Designing a minibinder against thioredoxin

The starting design is a 77-residue minibinder that rests its third and fourth helices against thioredoxin from Betaproteobacteria.

Starting design: PNFILRFALAKDEEERKRILVETAKYYIDILKKHGASPKFIDMIEENVKVYSEQDNPEYQLEFMLGLEEEVIKLLAQ

Target: MSDIPIMSEQIKNVSDASFEGDVLKSSQPVLVDYWAAWCGPCKMIAPILEEVASEYAGRLTVAKLNVDENQGTAAKYGIRGIPTLMLFKDGQAAATKVGALSKSQLTAFLDSAL

The predicted pose of the binder on its target:
Amino acid sequence: MSDIPIMSEQIKNVSDASFEGDVLKSSQPVLVDYWAAWCGPCKMIAPILEEVASEYAGRLTVAKLNVDENQGTAAKYGIRGIPTLMLFKDGQAAATKVGALSKSQLTAFLDSAL
Amino acid sequence: PNFILRFALAKDEEERKRILVETAKYYIDILKKHGASPKFIDMIEENVKVYSEQDNPEYQLEFMLGLEEEVIKLLAQ
């Protein structure tokens, strides 16, 4: 089924159907990465997200949502530029960053918003 | 045309921006001709704007390569 299960186990794939349960009702903050297959910069940040998922384990859940397959959620949150990184706390979007970024930019974003 | 080579040889940020926009228009036209939905196209066009306004050649190049890959996959069907 999946050829890279270890990396995927720390990052949760979410969908229109699972978003409420996995993101909005999560007991931890959730960082949602909105991405698409045609988005090269989205793929560039994937290893950075794996590192962050490991480093923030227990404090943050990292999730990914494919905007082409989950257009309802993408429309609901007004996602236009990707990647978009949106931090959810207690069921509400608390902070948003649009565009690809370095690991240090991502950790600064998280540290300021958590 | 070889957009990637032209981008690599660009002399300044304005030429990179022009090549990015030209590349995107070329690939978007192909996607439209092969039935890509208006919503799919709108998202790509928004991201052309994002990366053309952000002078980061590495991100711009990766965006161009991602579009090319998507078109190649579509044409291989």

On binder helix 3, F40, M43, I44 and N47 gather around target W38, a loop tryptophan, while N47 and Y51 hydrogen-bond to the backbone of the target loop containing I82. On helix 4, E58, Y59, E62 and F63 cover a helical patch around target P41 and M44, and E69 forms a salt bridge with target K43.

All structures and outcomes here are computed, not measured. Each mutant is compared with the baseline, meaning the best design so far, and mutations always refer to the binder.

1. Problem: Binder K39 touches target Q71, and binder E62 lies against target G40, P41 and M44. Binder N47 touches target W38 and G81 and hydrogen-bonds to the backbone of target R80 and I82. Would K39T/N47Y/E62L leave binding unaffected? Solution: No, predicted binding drops sharply. The mutant cannot be placed reliably on the target, and the loss cannot be assigned to any one mutation. The starting design remains the baseline.

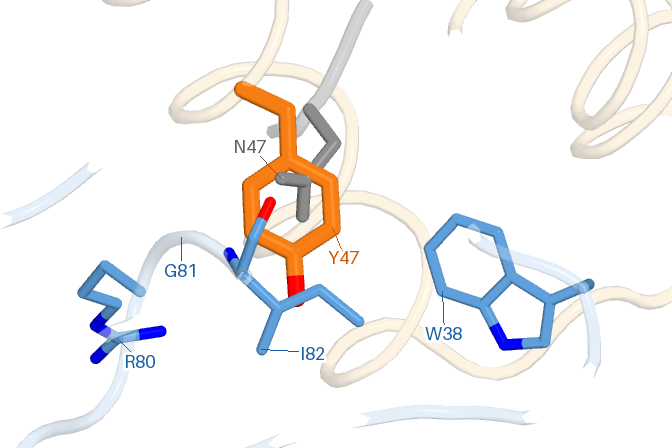
Close-up of N47Y, with the old side chain gray, the new one orange, and target W38, R80, G81 and I82 blue. These views use one predicted model apiece and draw its polar contacts as dashes; the text goes by what most predictions agree on, which may be fewer bonds.

2. Problem: Say we introduce E62A alone, shortening the glutamate that lies against target G40, P41 and M44. Gain, loss, or no real change? Solution: A predicted gain. Alanine keeps the same partners. This patch is largely nonpolar, so a methyl group probably suits it better than a carboxylate, which is costly to shield from water. E62A joins the baseline.

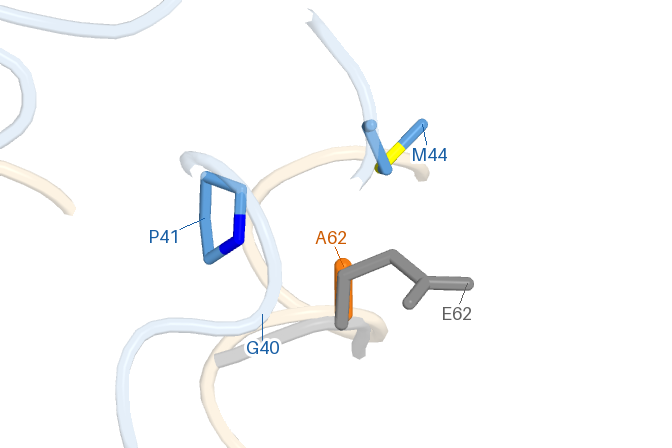
E62A beside target G40, P41 and M44.

3. Problem: Binder N47 sits by target W38 and G81, bonding to the backbone of target R80 and I82. Is N47H bad news for binding? Solution: Yes, predicted binding suffers badly, and no trustworthy pose emerges. Asparagine's compact amide can both donate and accept hydrogen bonds, and a bulkier ring may be unable to match its geometry. That would also fit the earlier mutant containing N47Y.

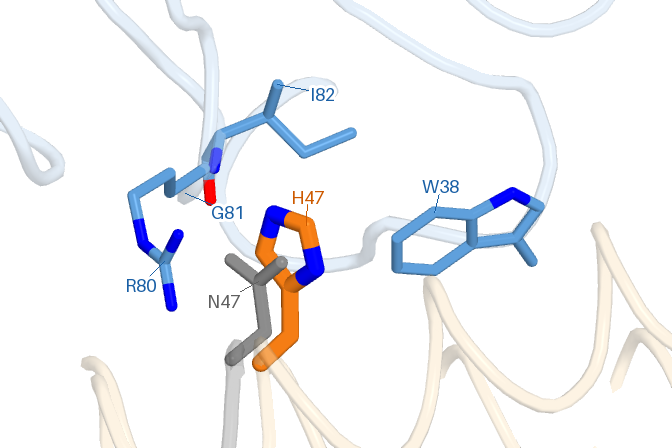
N47H with target W38, R80, G81 and I82.

4. Problem: Binder I44 rests against target W38. May we ask whether I44Y harms binding? Solution: It is predicted to do neither harm nor good. Tyrosine touches target W38 and hydrogen-bonds to its backbone. Binder D42 gains a salt bridge to target R80, and binder M43 gains contact with target V67 and I82. However, binder N47 loses its contact with target W38 and its bond to target R80, and binder E69 loses its salt bridge. These changes may cancel out. The baseline keeps I44.

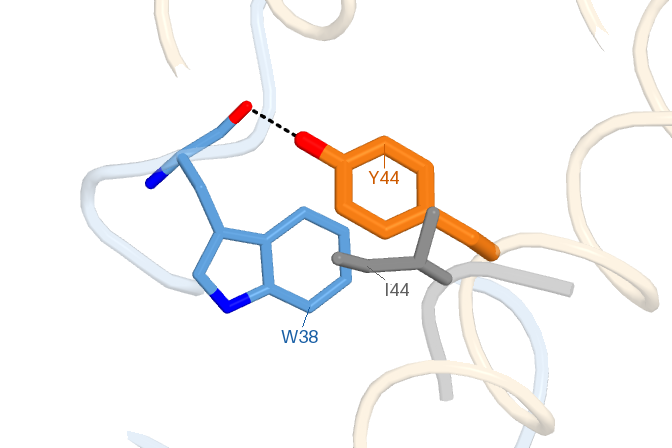
I44Y next to target W38.

5. Problem: Binder E70 also touches target W38. Is E70Q an upgrade over the baseline? Solution: No, the prediction is a sideways move. Glutamine has a similar shape and keeps the contact, suggesting that the charge matters little here. E70 stays.

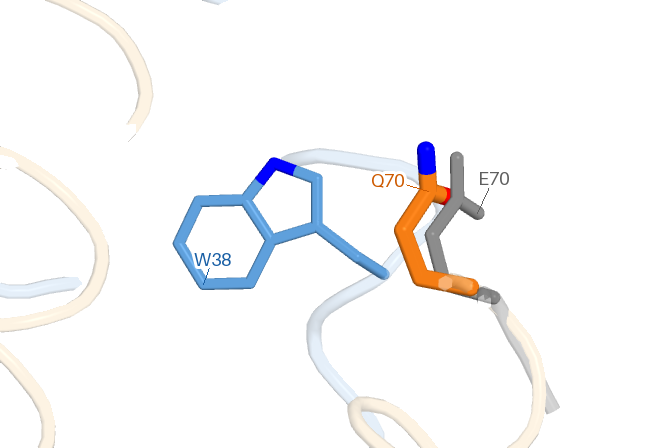
E70Q next to target W38.

6. Problem: In the baseline, binder K39 only grazes target Q71. Is it true that K39R would leave binding unaffected? Solution: No, predicted binding rises greatly. Arginine lies against target Q71, forms a salt bridge with target D68 and hydrogen-bonds to the backbone of target V67. Binder M43 also reaches target I82, and binder Y51 bonds to the backbone of target A100. The charge is unchanged, so the likely advantage is arginine's longer reach and broad guanidinium group, which can engage several partners at once. K39R is carried forward.

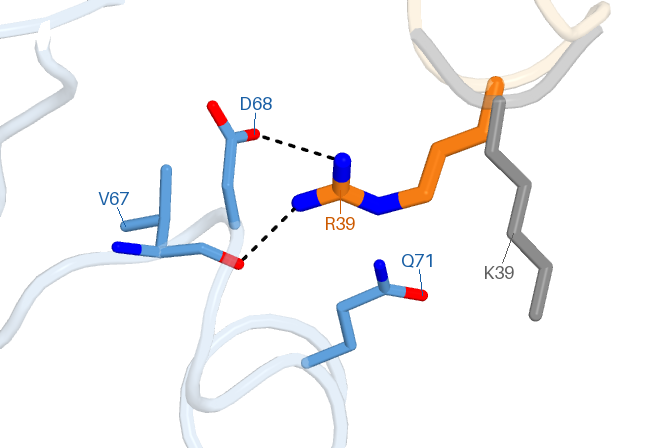
K39R with target V67, D68 and Q71.

7. Problem: Binder I44 now makes only glancing contact with target W38. Say we introduce I44N. Gain, loss, or no real change? Solution: A large predicted loss, with no dependable pose, so the baseline stands. The faint original contact does not explain this. Asparagine may weaken the helix or local packing, a cost that could depend on its neighbors.

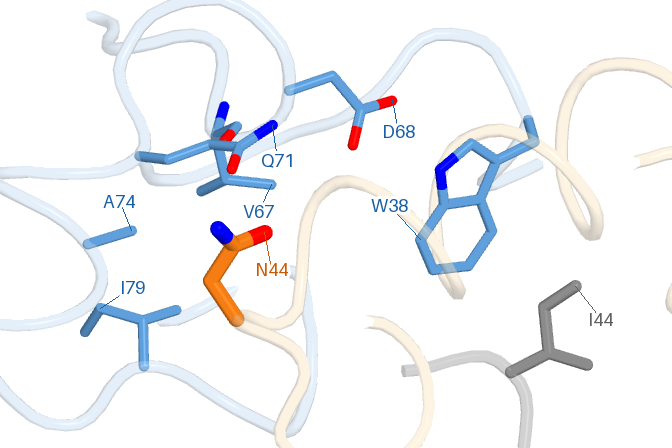
I44N laid onto the baseline pose, with target W38, V67, D68, Q71, A74 and I79.

8. Problem: Binder Y59 nestles against target M44, A100 and L101 and hydrogen-bonds to the backbone of target L101 and S102. Is Y59E bad news? Solution: Yes, modelled binding suffers severely. Glutamate retains only the contact with target A100. Binder E58 gains contact with target M44, but binder M43 loses target I82, and binder Y51 loses its bond to target A100. A carboxylate presumably replaces neither tyrosine's ring surface nor its hydrogen-bond donor. Y59 stays.

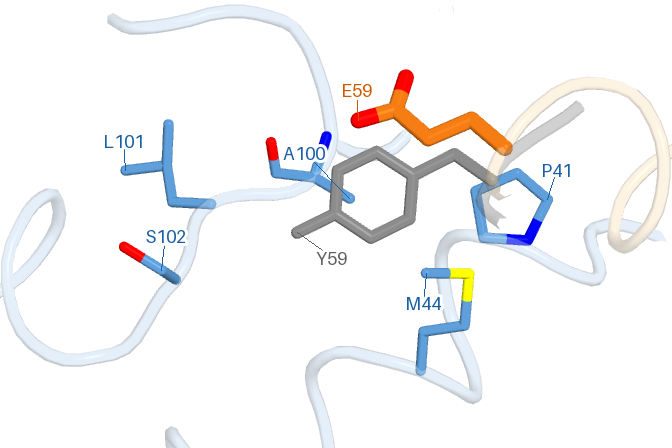
Y59E with target P41, M44, A100, L101 and S102.

9. Problem: Binder R39 engages target V67, D68 and Q71, binder E58 brushes target M44, and binder F63 rests on target P41. May we ask whether R39L/E58Y/F63L hurts binding? Solution: Yes, the predicted loss is large, and none of these mutations is kept. L39 holds only target Q71, Y58 still just brushes target M44, and L63 touches target W38 and P41. Elsewhere, binder F40 and N47 gain packing, but N47 loses its bond to target R80 and binder Y59 its packing against target L101. Losing arginine's polar contacts is a plausible cause, though this mutant does not isolate it.

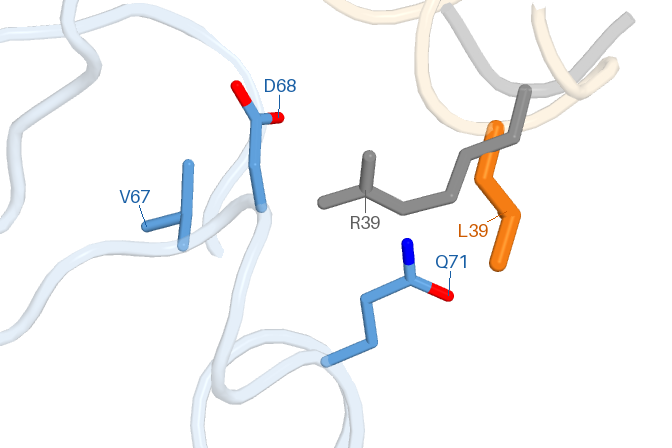
R39L with target V67, D68 and Q71.

10. Problem: Binder M43 lies among target W38, R80 and I82. Is M43S an upgrade? Solution: No, it is a steep predicted downgrade. Serine reaches only target W38, and binder N47 loses its bond to the backbone of target R80. A short polar side chain probably leaves this site underfilled. The baseline is unchanged.

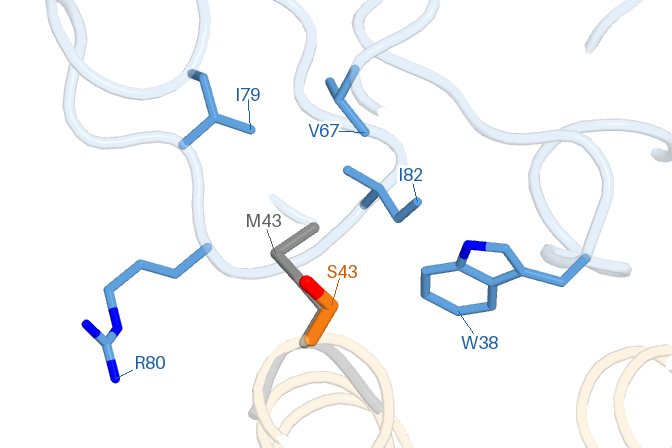
M43S with target W38, V67, I79, R80 and I82.

11. Problem: M43A replaces the same methionine, by target W38, R80 and I82, with a small nonpolar residue. Would binding be unaffected? Solution: No, it is predicted to drop sharply, and the mutation is discarded. Alanine touches only target W38, and binder R39 loses its bond to target V67. Because alanine and serine both fare poorly, lost bulk is a likelier explanation than polarity alone.

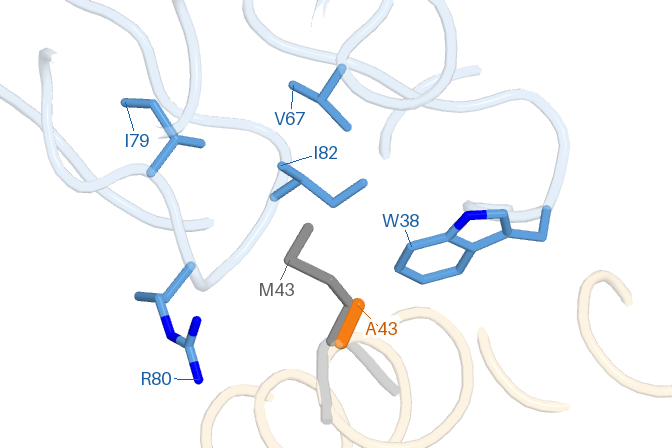
M43A with target W38, V67, I79, R80 and I82.

12. Problem: Binder R39 bonds to target V67 and D68 and touches target Q71. Say we introduce R39H. Gain, loss, or no real change? Solution: A predicted loss. Histidine keeps only target Q71. Binder E58 gains target M44, while binder M43 loses target I82 and binder Y51 its bond to target A100. Shorter and mostly uncharged, histidine seems unable to reproduce arginine's salt bridge and backbone bond. R39 stays.

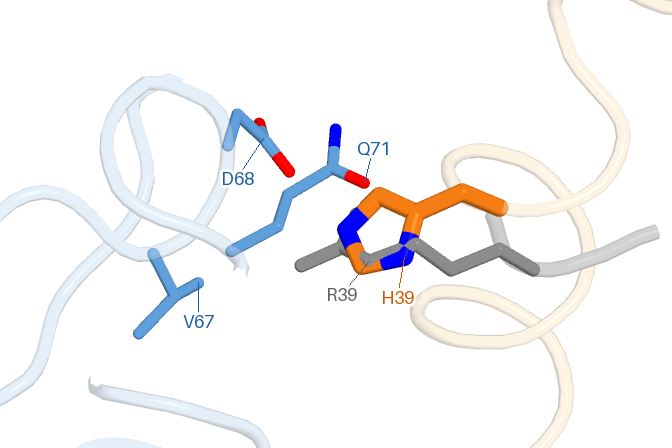
R39H with target V67, D68 and Q71.

13. Problem: Binder M43 touches target W38, R80 and I82, binder I44 grazes target W38, and binder L74 has no consistent target contact. Is M43F/I44N/L74I an upgrade? Solution: Yes, it is a predicted upgrade, and all three mutations enter the baseline. F43 keeps methionine's partners and adds target V67 and I79. N44 rests on target W38, while I74 still makes no lasting contact. Binder E46 gains target G81, and binder N47 loses its bond to target R80. The phenyl ring plausibly fills the nonpolar site more fully, but no mutant isolates its contribution. I44N was strongly unfavorable alone, so a mutation that loses by itself can still belong to a better combination.

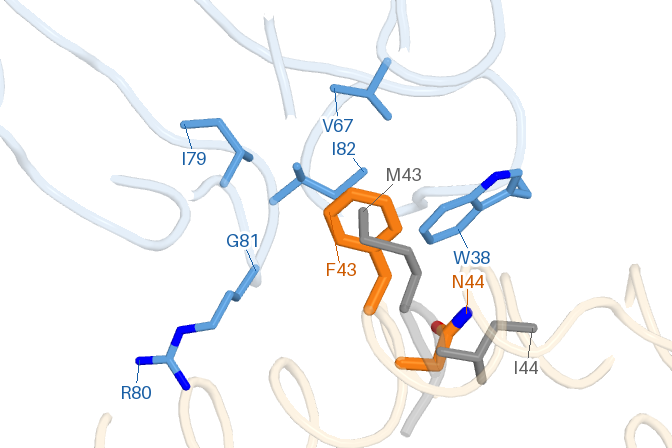
M43F and I44N with target W38, V67, I79, R80, G81 and I82.

14. Problem: Binder Y59 still touches target M44, A100 and L101 and bonds to the backbone of target L101 and S102. Is it true that Y59F, which removes only the hydroxyl, would leave binding unaffected? Solution: No, predicted binding falls steeply, and the mutant has no reliable placement. Together with Y59E, this suggests that the hydroxyl's backbone bonds anchor this end of the interface and that a ring alone is insufficient. Y59 is retained.

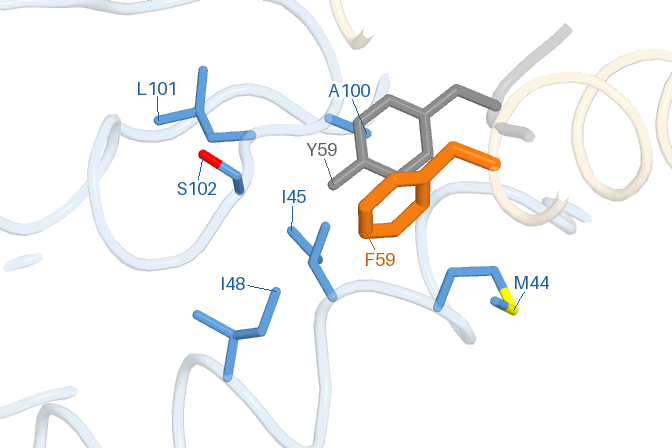
Y59F with target M44, I45, I48, A100, L101 and S102.

15. Problem: Binder F43 is surrounded by target W38, V67, I79, R80 and I82. Is F43R bad news? Solution: Yes, binding is expected to suffer greatly, and no convincing pose is found. Arginine is large, but it would bring positive charge into a mostly nonpolar site beside target R80. Size apparently needs to come with hydrophobicity. F43 stays.

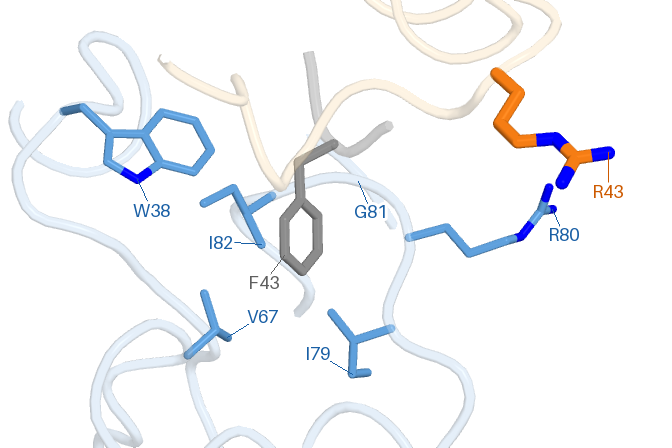
F43R laid onto the baseline pose, with target W38, V67, I79, R80, G81 and I82.

16. Problem: Binder I41 makes no persistent contact with the target. May we ask whether I41V is bad news for binding? Solution: Yes, the prediction is far worse, and the pose becomes uncertain. Interface contacts do not explain it. The smaller valine might disturb the binder's own packing and the position of helix 3. I41 stays.

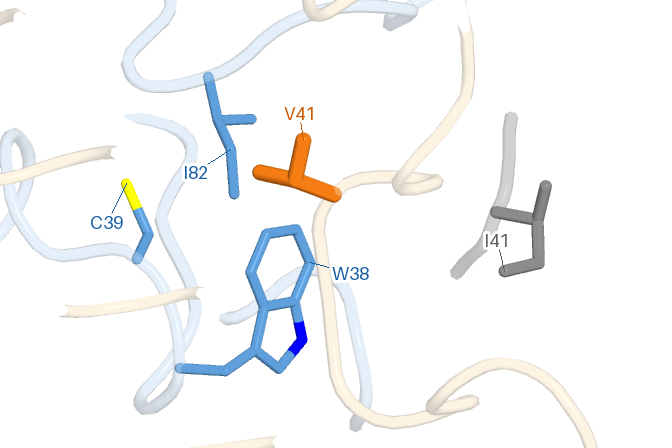
I41V laid onto the baseline pose, with target W38, C39 and I82.

The best design overall is mutant 13, which carries K39R/M43F/I44N/E62A/L74I relative to the start. Its predicted binding is far better than the starting design's, and its interface is modelled with confidence.

Final design: PNFILRFALAKDEEERKRILVETAKYYIDILKKHGASPRFIDFNEENVKVYSEQDNPEYQLAFMLGLEEEVIKILAQ

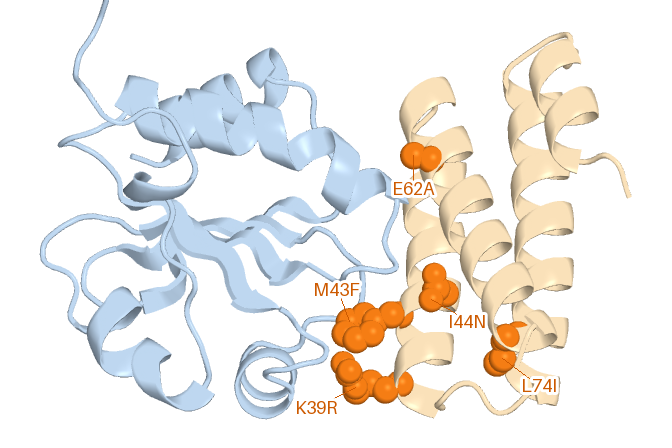
The final complex, with the target pale blue, the binder pale orange, and side chains that differ from the start as orange spheres.

Against this target, the predictions favor nonpolar packing combined with hydrogen bonds to exposed loop backbone. On binder helix 3, they prefer arginine at 39 to engage target V67 and D68, a large hydrophobic side chain at 43 between target W38 and I82, and a compact asparagine at 47 to bond to the backbone of target I82. On helix 4, they prefer tyrosine at 59, with its hydroxyl available to the backbone of target L101 and S102, and a small, uncharged alanine at 62 against target G40, P41 and M44.

The predictions disfavor small or charged residues at binder position 43, rings at 47, and replacing R39 or Y59, even with close relatives. Binder position 70 accepts glutamate or glutamine, while position 44 appears to depend on context. They also favor keeping binder I41, although it has no steady hold on the target.